Designing a minibinder against a RelE/ParE family toxin

A lone tryptophan sits on a helix near the C-terminus of our target, a RelE/ParE family toxin from a type II toxin-antitoxin system in Bacillota. Its broad ring offers a hydrophobic surface for the helices of an 85-residue minibinder to rest against. Every structure and outcome described here is computed rather than measured.

The target sequence: MAKYRICYTRDAVDDLDSIFDYISEDNRIAAANMLERIENSILKLAGNPRMGSVLPANDLSLVEPGYRRIVVNPYLIFYRIGKDEIFISRILHCRQDWMNLLFETGFENV

The starting binder: SKEELKNEMVSQMKEKGMSQELIDIFIKSFREWSEYFENIIKELKEQGPEEFSEEDEKRLNLIFVLIMTKIFNQLVPKHEKLKAQ

Computed backbone of the complex, before any changes:
Amino acid sequence: MAKYRICYTRDAVDDLDSIFDYISEDNRIAAANMLERIENSILKLAGNPRMGSVLPANDLSLVEPGYRRIVVNPYLIFYRIGKDEIFISRILHCRQDWMNLLFETGFENV
Amino acid sequence: SKEELKNEMVSQMKEKGMSQELIDIFIKSFREWSEYFENIIKELKEQGPEEFSEEDEKRLNLIFVLIMTKIFNQLVPKHEKLKAQ
Repeated sequence: MAKYRICYTRDAVDDLDSIFDYISEDNRIAAANMLERIENSILKLAGNPRMGSVLPANDLSLVEPGYRRIVVNPYLIFYRIGKDEIFISRILHCRQDWMNLLFETGFENV
Repeated sequence: SKEELKNEMVSQMKEKGMSQELIDIFIKSFREWSEYFENIIKELKEQGPEEFSEEDEKRLNLIFVLIMTKIFNQLVPKHEKLKAQ
């Protein structure tokens, strides 16, 4: 019955602000509804922290171990589980280059 | 298709003389990421297929390809470094 405290990173707060602003340009009620959906899904993590899918991790260090993801269409919510906390790392649209945004590696593919 | 992409990349690794151990690491990563992206697409469609377009799906598949390309490029330098020893 342990409940985890939800902690947003600065980047995740900025992501929420950007989502609200973007949708609000067209429909402020839809923007509020979307944030409510996102926040409600995040709150469920406090009682069920392992509900999100674990990102693949390997020896190649593209992804830090332990990152998890839940979906609130069309957004992906990336988080990690600490001792008593859930750290919301990013909230990104599924079509964004979220691997580079989440795990900026300085990777020069060419 | 994903299977064709995997086979093509594995063929290139074999042509470069890479060890089966490194090739197996790539194949495992390919399978894990492929399943992960299939699950993302499934979850998005289940929540609202009208809000998830075919272009969103194509974009996710491109991101998958970019990840596998990064992994391939990371393995190639490891092989070249070991071979130079």

That tryptophan is Trp98, and the binder meets it with Phe37 and Ile40 from helix 2 and Leu60 and Ile63 from helix 3. Helix 2 also runs from the target's Pro56 loop, across the strand carrying Arg69 and Val71, to the turn at Asn73. Helix 3 stretches from the target's Cys94 and Arg95, past Met99, to its Leu60 and Leu62. Each round edits the parent, meaning the best binder so far, and is judged against it.

Round 1 tries Leu75→Met on helix 3, where the leucine rests against the target's Leu60. The edit is predicted to be neutral, and the parent stays. Methionine keeps the same contact, which suggests that this spot does not depend on leucine's branched shape.

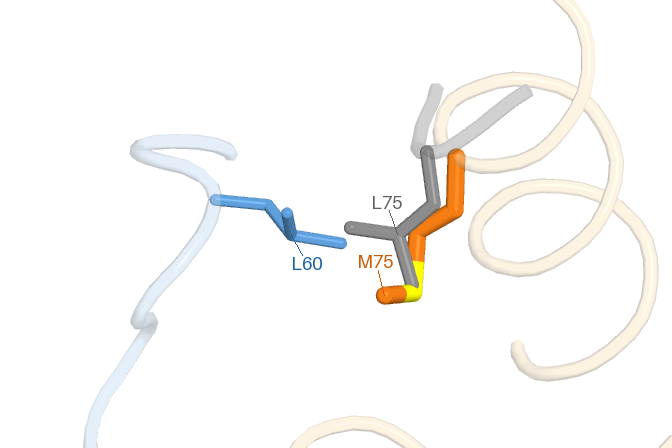
Leu75→Met beside the target's Leu60, with the old side chain in gray, the new one in orange and target residues in blue. Each close-up shows one of several predicted models, with close polar atoms joined by dashes; a bond that most other predictions lack is treated as absent in the text.

Round 2 makes Gln47→Met at the end of helix 2. The glutamine lies against the target's Val71 and Asn73 and hydrogen-bonds to their backbone. This variant ranks lower and is dropped. The model cannot place it on the target with confidence, so its contacts are unknown. A likely cause is that methionine, though similar in length, has no amide to make those bonds.

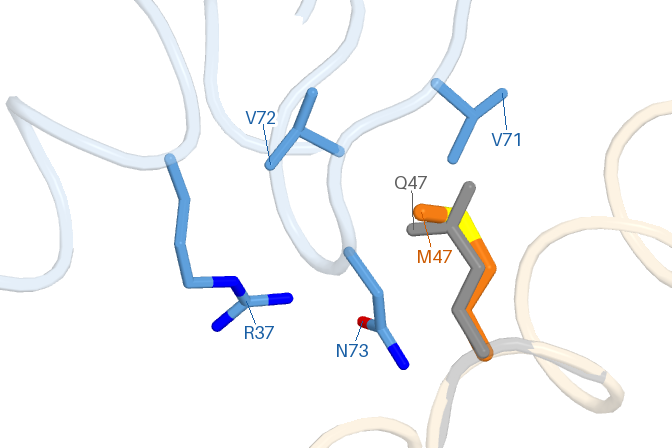
Gln47→Met with the target's Arg37, Val71, Val72 and Asn73.

In round 3 the edit is Lys70→Ile. This helix 3 lysine touches the target's Leu62 and Phe107 and donates a hydrogen bond to Asn100. The change is predicted to be tolerated, without a gain that would replace the parent. Isoleucine retains only the Phe107 contact, so the lysine's other interactions seem to be dispensable.

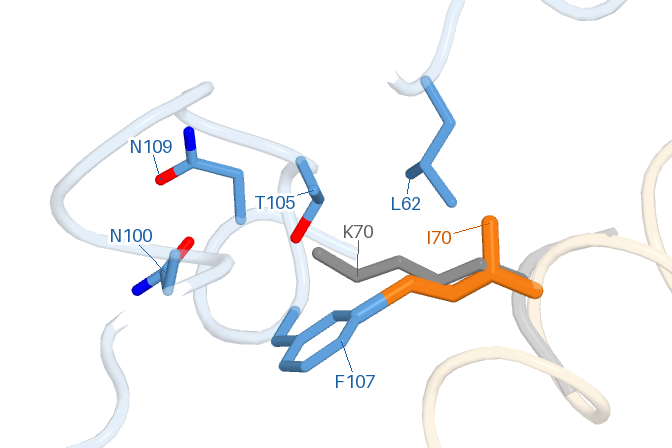
Lys70→Ile among the target's Leu62, Asn100 and Phe107.

Round 4 brings Glu32→Tyr to helix 2, where the glutamate leans on the target's Pro56. By the model, the result is less likely to bind, and it is set aside. No reliable bound arrangement emerges. Aromatic rings often stack well on proline, but this one may be too bulky for the space beside the loop.

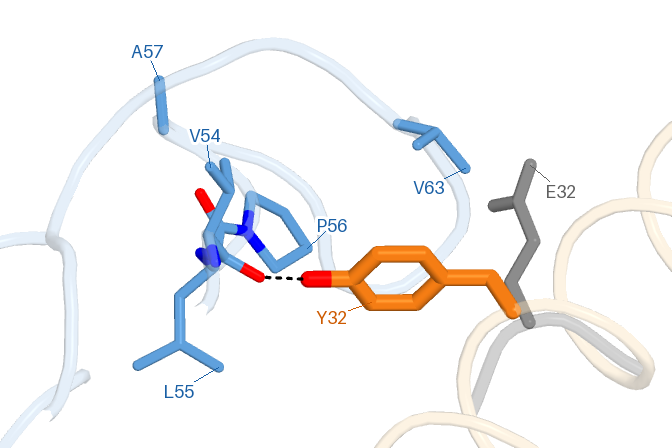
Glu32→Tyr next to the target's Val54, Leu55, Pro56 and Ala57.

Round 5 tests Leu44→Val. Late in helix 2, this leucine nestles among the target's Val71, Asn73, Pro74 and Cys94, with a backbone hydrogen bond to Asn73. The variant ranks about level with the parent, which is kept. Valine reaches only Asn73, and the binder's Asp56 loses touch with the target's Cys94. Meanwhile the binder's Ile40 picks up the target's Leu76, which may offset some of the lost packing.

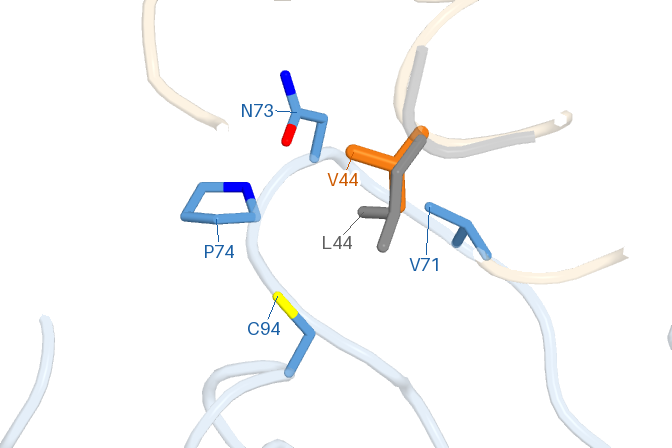
Leu44→Val with the target's Val71, Asn73, Pro74 and Cys94.

Round 6 changes the same leucine, between the target's Val71, Pro74 and Cys94, with Leu44→Glu. This is predicted to be severely damaging and is discarded. The model finds no convincing way to dock the variant. Burying a carboxylate in these largely nonpolar surroundings would strip away its water with little in return, which could explain why glutamate fares so much worse than valine.

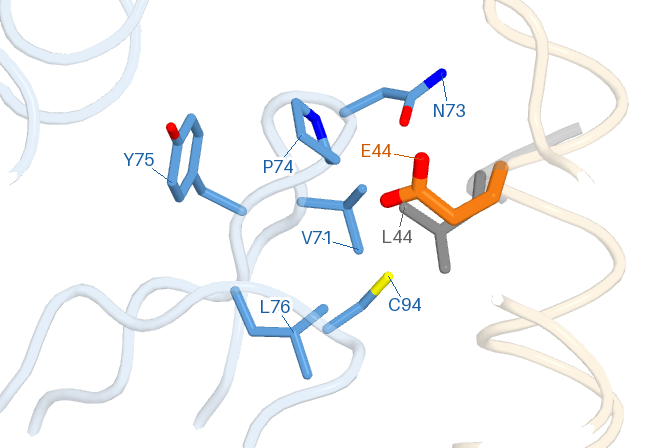
Leu44→Glu laid onto the parent's pose, near the target's Val71, Pro74, Leu76 and Cys94.

Round 7 introduces Leu66→Gln on helix 3, at a leucine with no lasting contact with the target. The edit is predicted to strengthen binding greatly, and this design becomes the parent. Glutamine makes no consistent contact either, so the contacts do not explain the gain. One possibility is that the position faces solvent, where a polar side chain favors the binder's fold or placement more than a greasy one does.

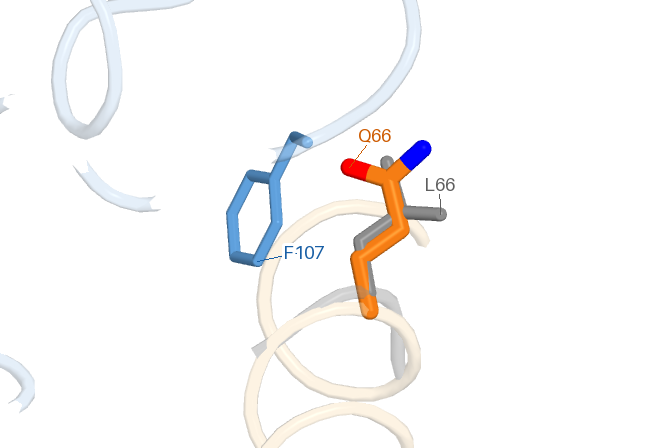
Leu66→Gln shown with the target's Phe107.

Round 8 tries Leu44→Trp, replacing the leucine that sits against the target's Val71, Asn73, Pro74 and Cys94. The variant ranks far lower, so leucine stays. Its position on the target is too uncertain to read contacts from. Tryptophan is hydrophobic, but its large, rigid ring is probably more than this pocket can hold.

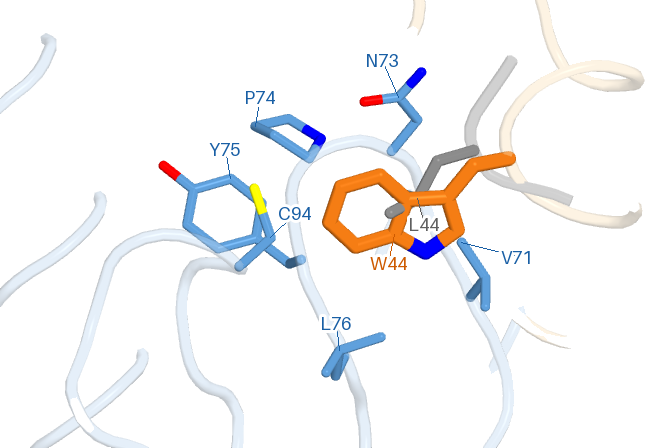
Leu44→Trp with the target's Val71, Asn73, Pro74, Leu76 and Cys94.

In round 9, Ile63→Val shortens a helix 3 side chain that, in the current parent, lies on the target's Trp98 and Met99. The edit is predicted to weaken binding and is not kept. Valine still touches both residues, so no lost partner accounts for the drop. With one carbon fewer, it may simply fill the space less snugly.

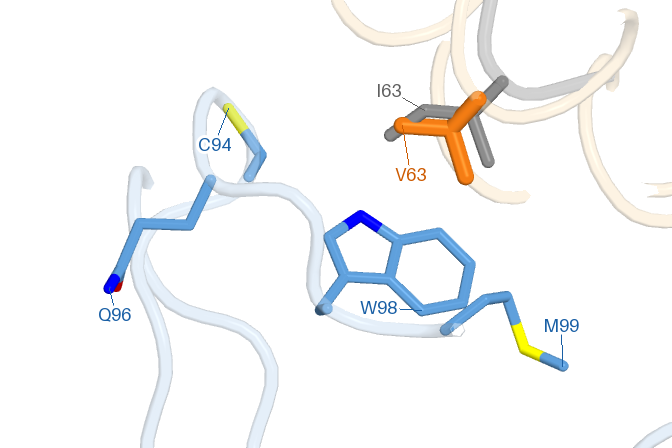
Ile63→Val beside the target's Trp98 and Met99.

Round 10 makes Gln66→Phe, where the glutamine has no regular partner on the target. The change is predicted to be strongly deleterious, and glutamine remains. Phenylalanine finds no stable contact either, leaving the interface without a direct explanation. Since both leucine and phenylalanine fall far behind glutamine here, a preference for a polar residue is a reasonable inference.

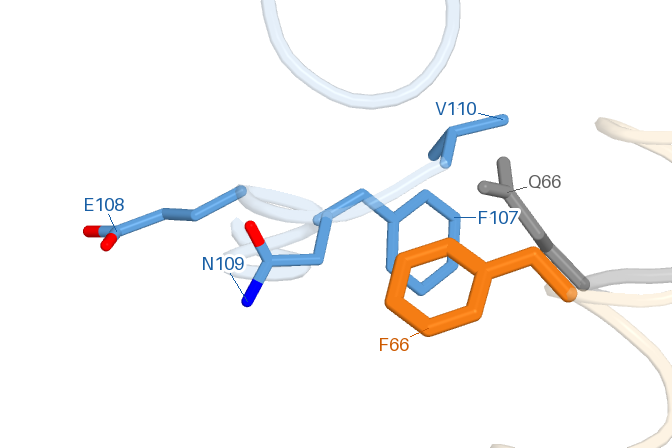
Gln66→Phe with the target's Phe107, Glu108, Asn109 and Val110.

Round 11 tests Asn39→Tyr on helix 2, where the asparagine only grazes the target's Arg69. The model rates this design much less likely to bind, and the parent stands. Tyrosine also just brushes Arg69, so the contacts leave the result unexplained. Perhaps a large ring with little to bury itself against is a liability at the rim of the interface.

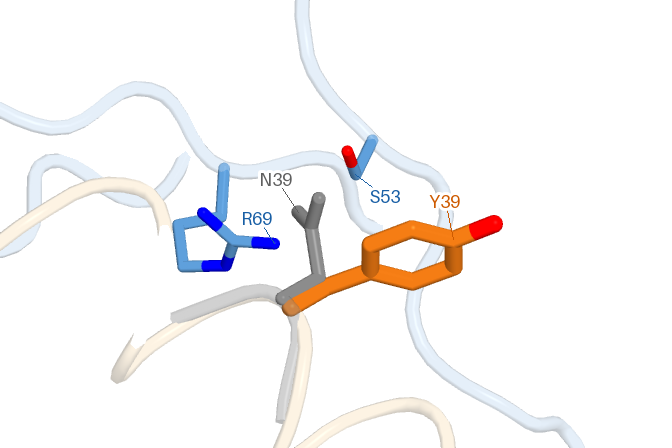
Asn39→Tyr near the target's Ser53 and Arg69.

Round 12 is Trp33→Gly. This helix 2 tryptophan spans the target's Pro56, Val63 and Met99. Binding is predicted to weaken sharply, and the edit is rejected. The model yields no trustworthy complex. Glycine removes the whole side chain bridging the target's loop and helix, and it also tends to destabilize helices, so both packing and fold may suffer.

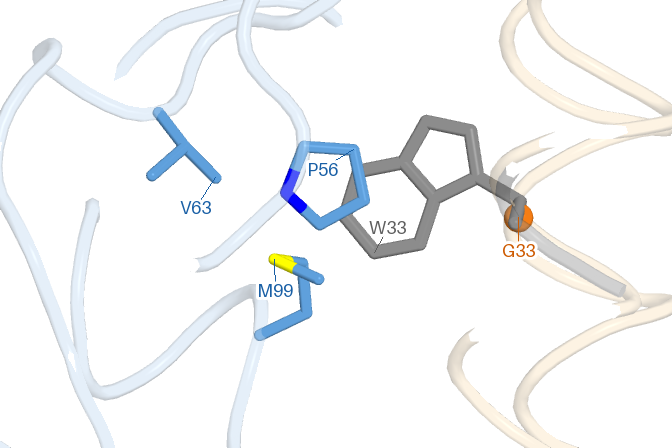
Trp33→Gly with the target's Pro56, Val63 and Met99.

Round 13 moves one turn along the helix for Tyr36→Phe. The tyrosine lies against the target's Leu55, Pro56 and Arg69 and hydrogen-bonds to that arginine. The edit is predicted to be beneficial and joins Gln66 in the parent. Phenylalanine gives up the hydrogen bond but keeps the packing and adds the target's Val54, while the binder's Ile40 gains the target's Leu76. Without its hydroxyl, the ring can probably settle more closely against the nonpolar loop.

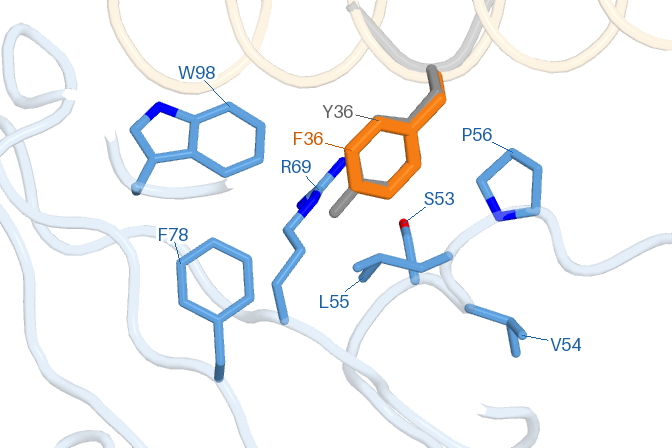
Tyr36→Phe among the target's Val54, Leu55, Pro56 and Arg69.

In round 14, Leu75→Asp puts a charge where leucine meets the target's Leu60. The ranking hardly moves, and leucine is retained. Aspartate touches the target's Leu60 and Leu62, and the binder's Phe26 and His79 now reach that Leu60 too. These neighbors may compensate, though with methionine also tolerated, position 75 may just be undemanding.

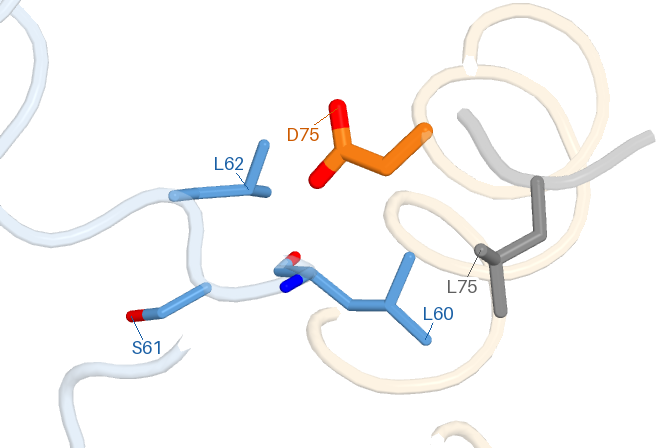
Leu75→Asp with the old binder laid onto the new pose, beside the target's Leu60, Ser61 and Leu62.

Round 15 tries Asp56→Leu early in helix 3. The aspartate touches the target's Cys94 and forms a salt bridge with Arg95. The predicted effect is neutral, so the parent is unchanged. Leucine lies against both residues, but the binder's Leu44 and Leu60 lose the target's Pro74 and Trp98, respectively, and the binder's Gly48 loses its backbone hydrogen bond to the target's Asn73. The new nonpolar packing may roughly balance these losses and the missing salt bridge.

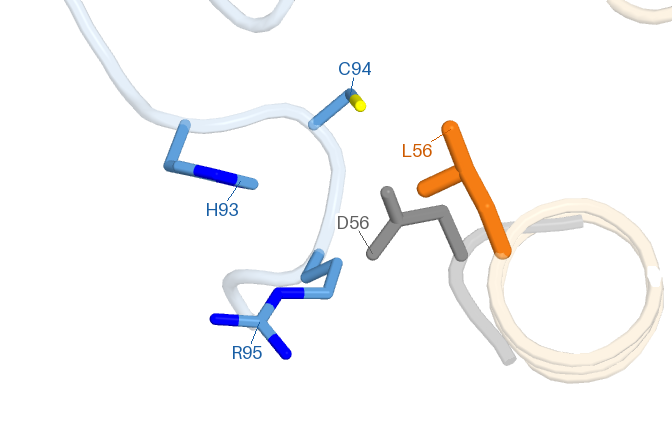
Asp56→Leu next to the target's His93, Cys94 and Arg95.

Round 16 makes Leu44→Met, at the leucine cradled by the target's Val71, Asn73, Pro74 and Cys94. This design ranks higher and takes over as the parent. Methionine preserves those contacts and the backbone hydrogen bond to Asn73, and extends to the target's Leu76, although the binder's Lys70 slips off the target's Leu62. A slim, flexible, nonpolar chain seems to reach deeper than leucine or valine, without glutamate's charge or tryptophan's bulk.

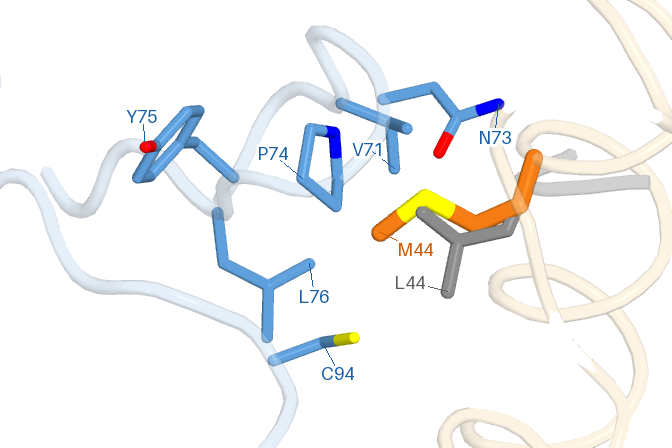
Leu44→Met with the target's Val71, Asn73, Pro74, Leu76 and Cys94.

Round 17 tests Gln47→Val, at the glutamine that hydrogen-bonds to the backbone of the target's Val71 and Asn73. The edit is predicted to be damaging and is left behind. Valine scarcely reaches Asn73, and the binder's Gly48 loses its own bond to that residue, though the binder's Lys70 regains the target's Leu62. Together with the methionine result, this points to the amide as the feature that matters.

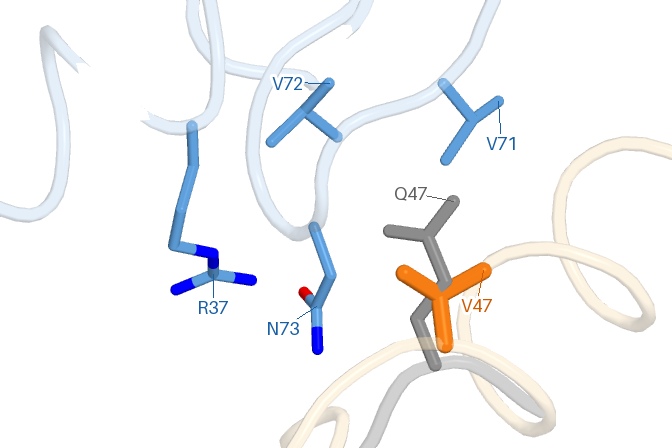
Gln47→Val near the target's Arg37, Val71, Val72 and Asn73.

In round 18, Ser29→Asn alters a helix 2 serine that hydrogen-bonds to the target's Asn58. By the model, the variant is about as likely to bind as the parent, so serine stays. Asparagine bonds to the same partner, and the binder's Lys70 again picks up the target's Leu62. Either small polar side chain appears able to do this job.

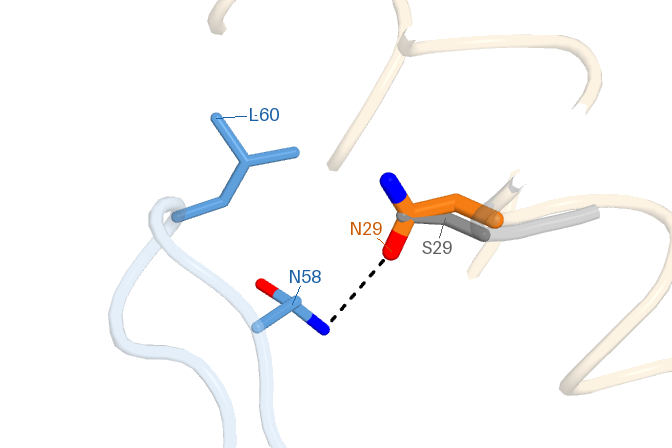
Ser29→Asn with the target's Asn58 and Leu60.

Round 19 brings Gln74→Leu to helix 3, where the glutamine now rests on the target's Leu62. The swap is predicted to be neutral and is not adopted. Leucine keeps that contact, and the binder's Lys70 gains a hydrogen bond to the target's Asn100. The spot may be too peripheral for extra hydrophobicity to pay off.

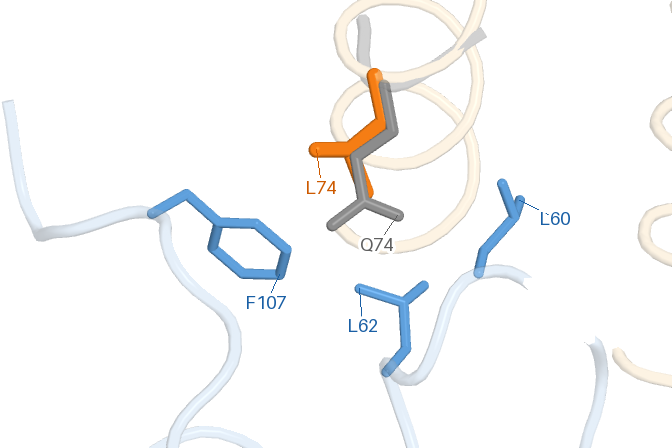
Gln74→Leu beside the target's Leu60, Leu62 and Phe107.

The best design overall is the one from round 16, carrying Tyr36→Phe + Leu44→Met + Leu66→Gln. It ranks far higher than the starting binder, and its interface is predicted with confidence.

The final sequence: SKEELKNEMVSQMKEKGMSQELIDIFIKSFREWSEFFENIIKEMKEQGPEEFSEEDEKRLNLIFVQIMTKIFNQLVPKHEKLKAQ

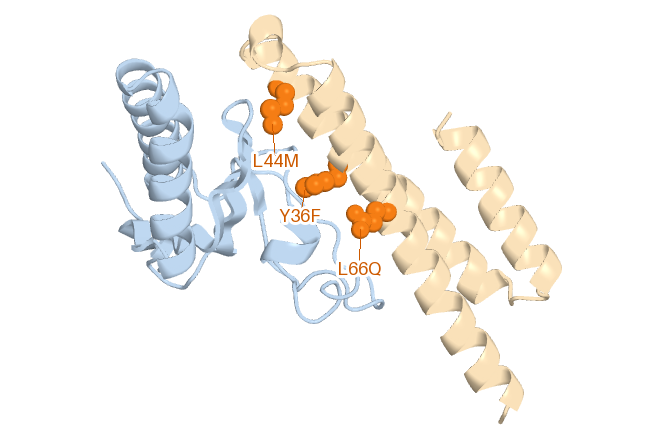
The whole final complex, with the target in pale blue, the binder in pale orange and the binder's changed side chains, Phe36, Met44 and Gln66, as orange spheres.

Against this target, the predictions favor a closely fitted hydrophobic face spread over two helices. The binder's Phe37, Leu60 and Ile63 cover the target's Trp98, with isoleucine preferred over the smaller valine at 63. Along the target's Pro56 loop, the model favors a large ring at binder position 33 and phenylalanine over tyrosine at 36. Binder position 44 does best with a flexible, nonpolar side chain long enough to reach the target's Leu76.

Among polar residues, the predictions favor glutamine at binder position 47, where it bonds to the target's backbone, and at 66, where it brings the largest predicted gain despite having no steady partner. The binder's Glu43 and Glu51 form salt bridges with the target's Arg69 and Arg37, but no round tests their worth. Binder positions 29, 56, 70, 74 and 75 accept the substitutions tried with little change.

What the predictions advise against in the binder is a negative charge or a bulky ring at 44, a nonpolar residue at 47 or 66, tyrosine at 32 or 39, and trimming the side chains at 33 or 63.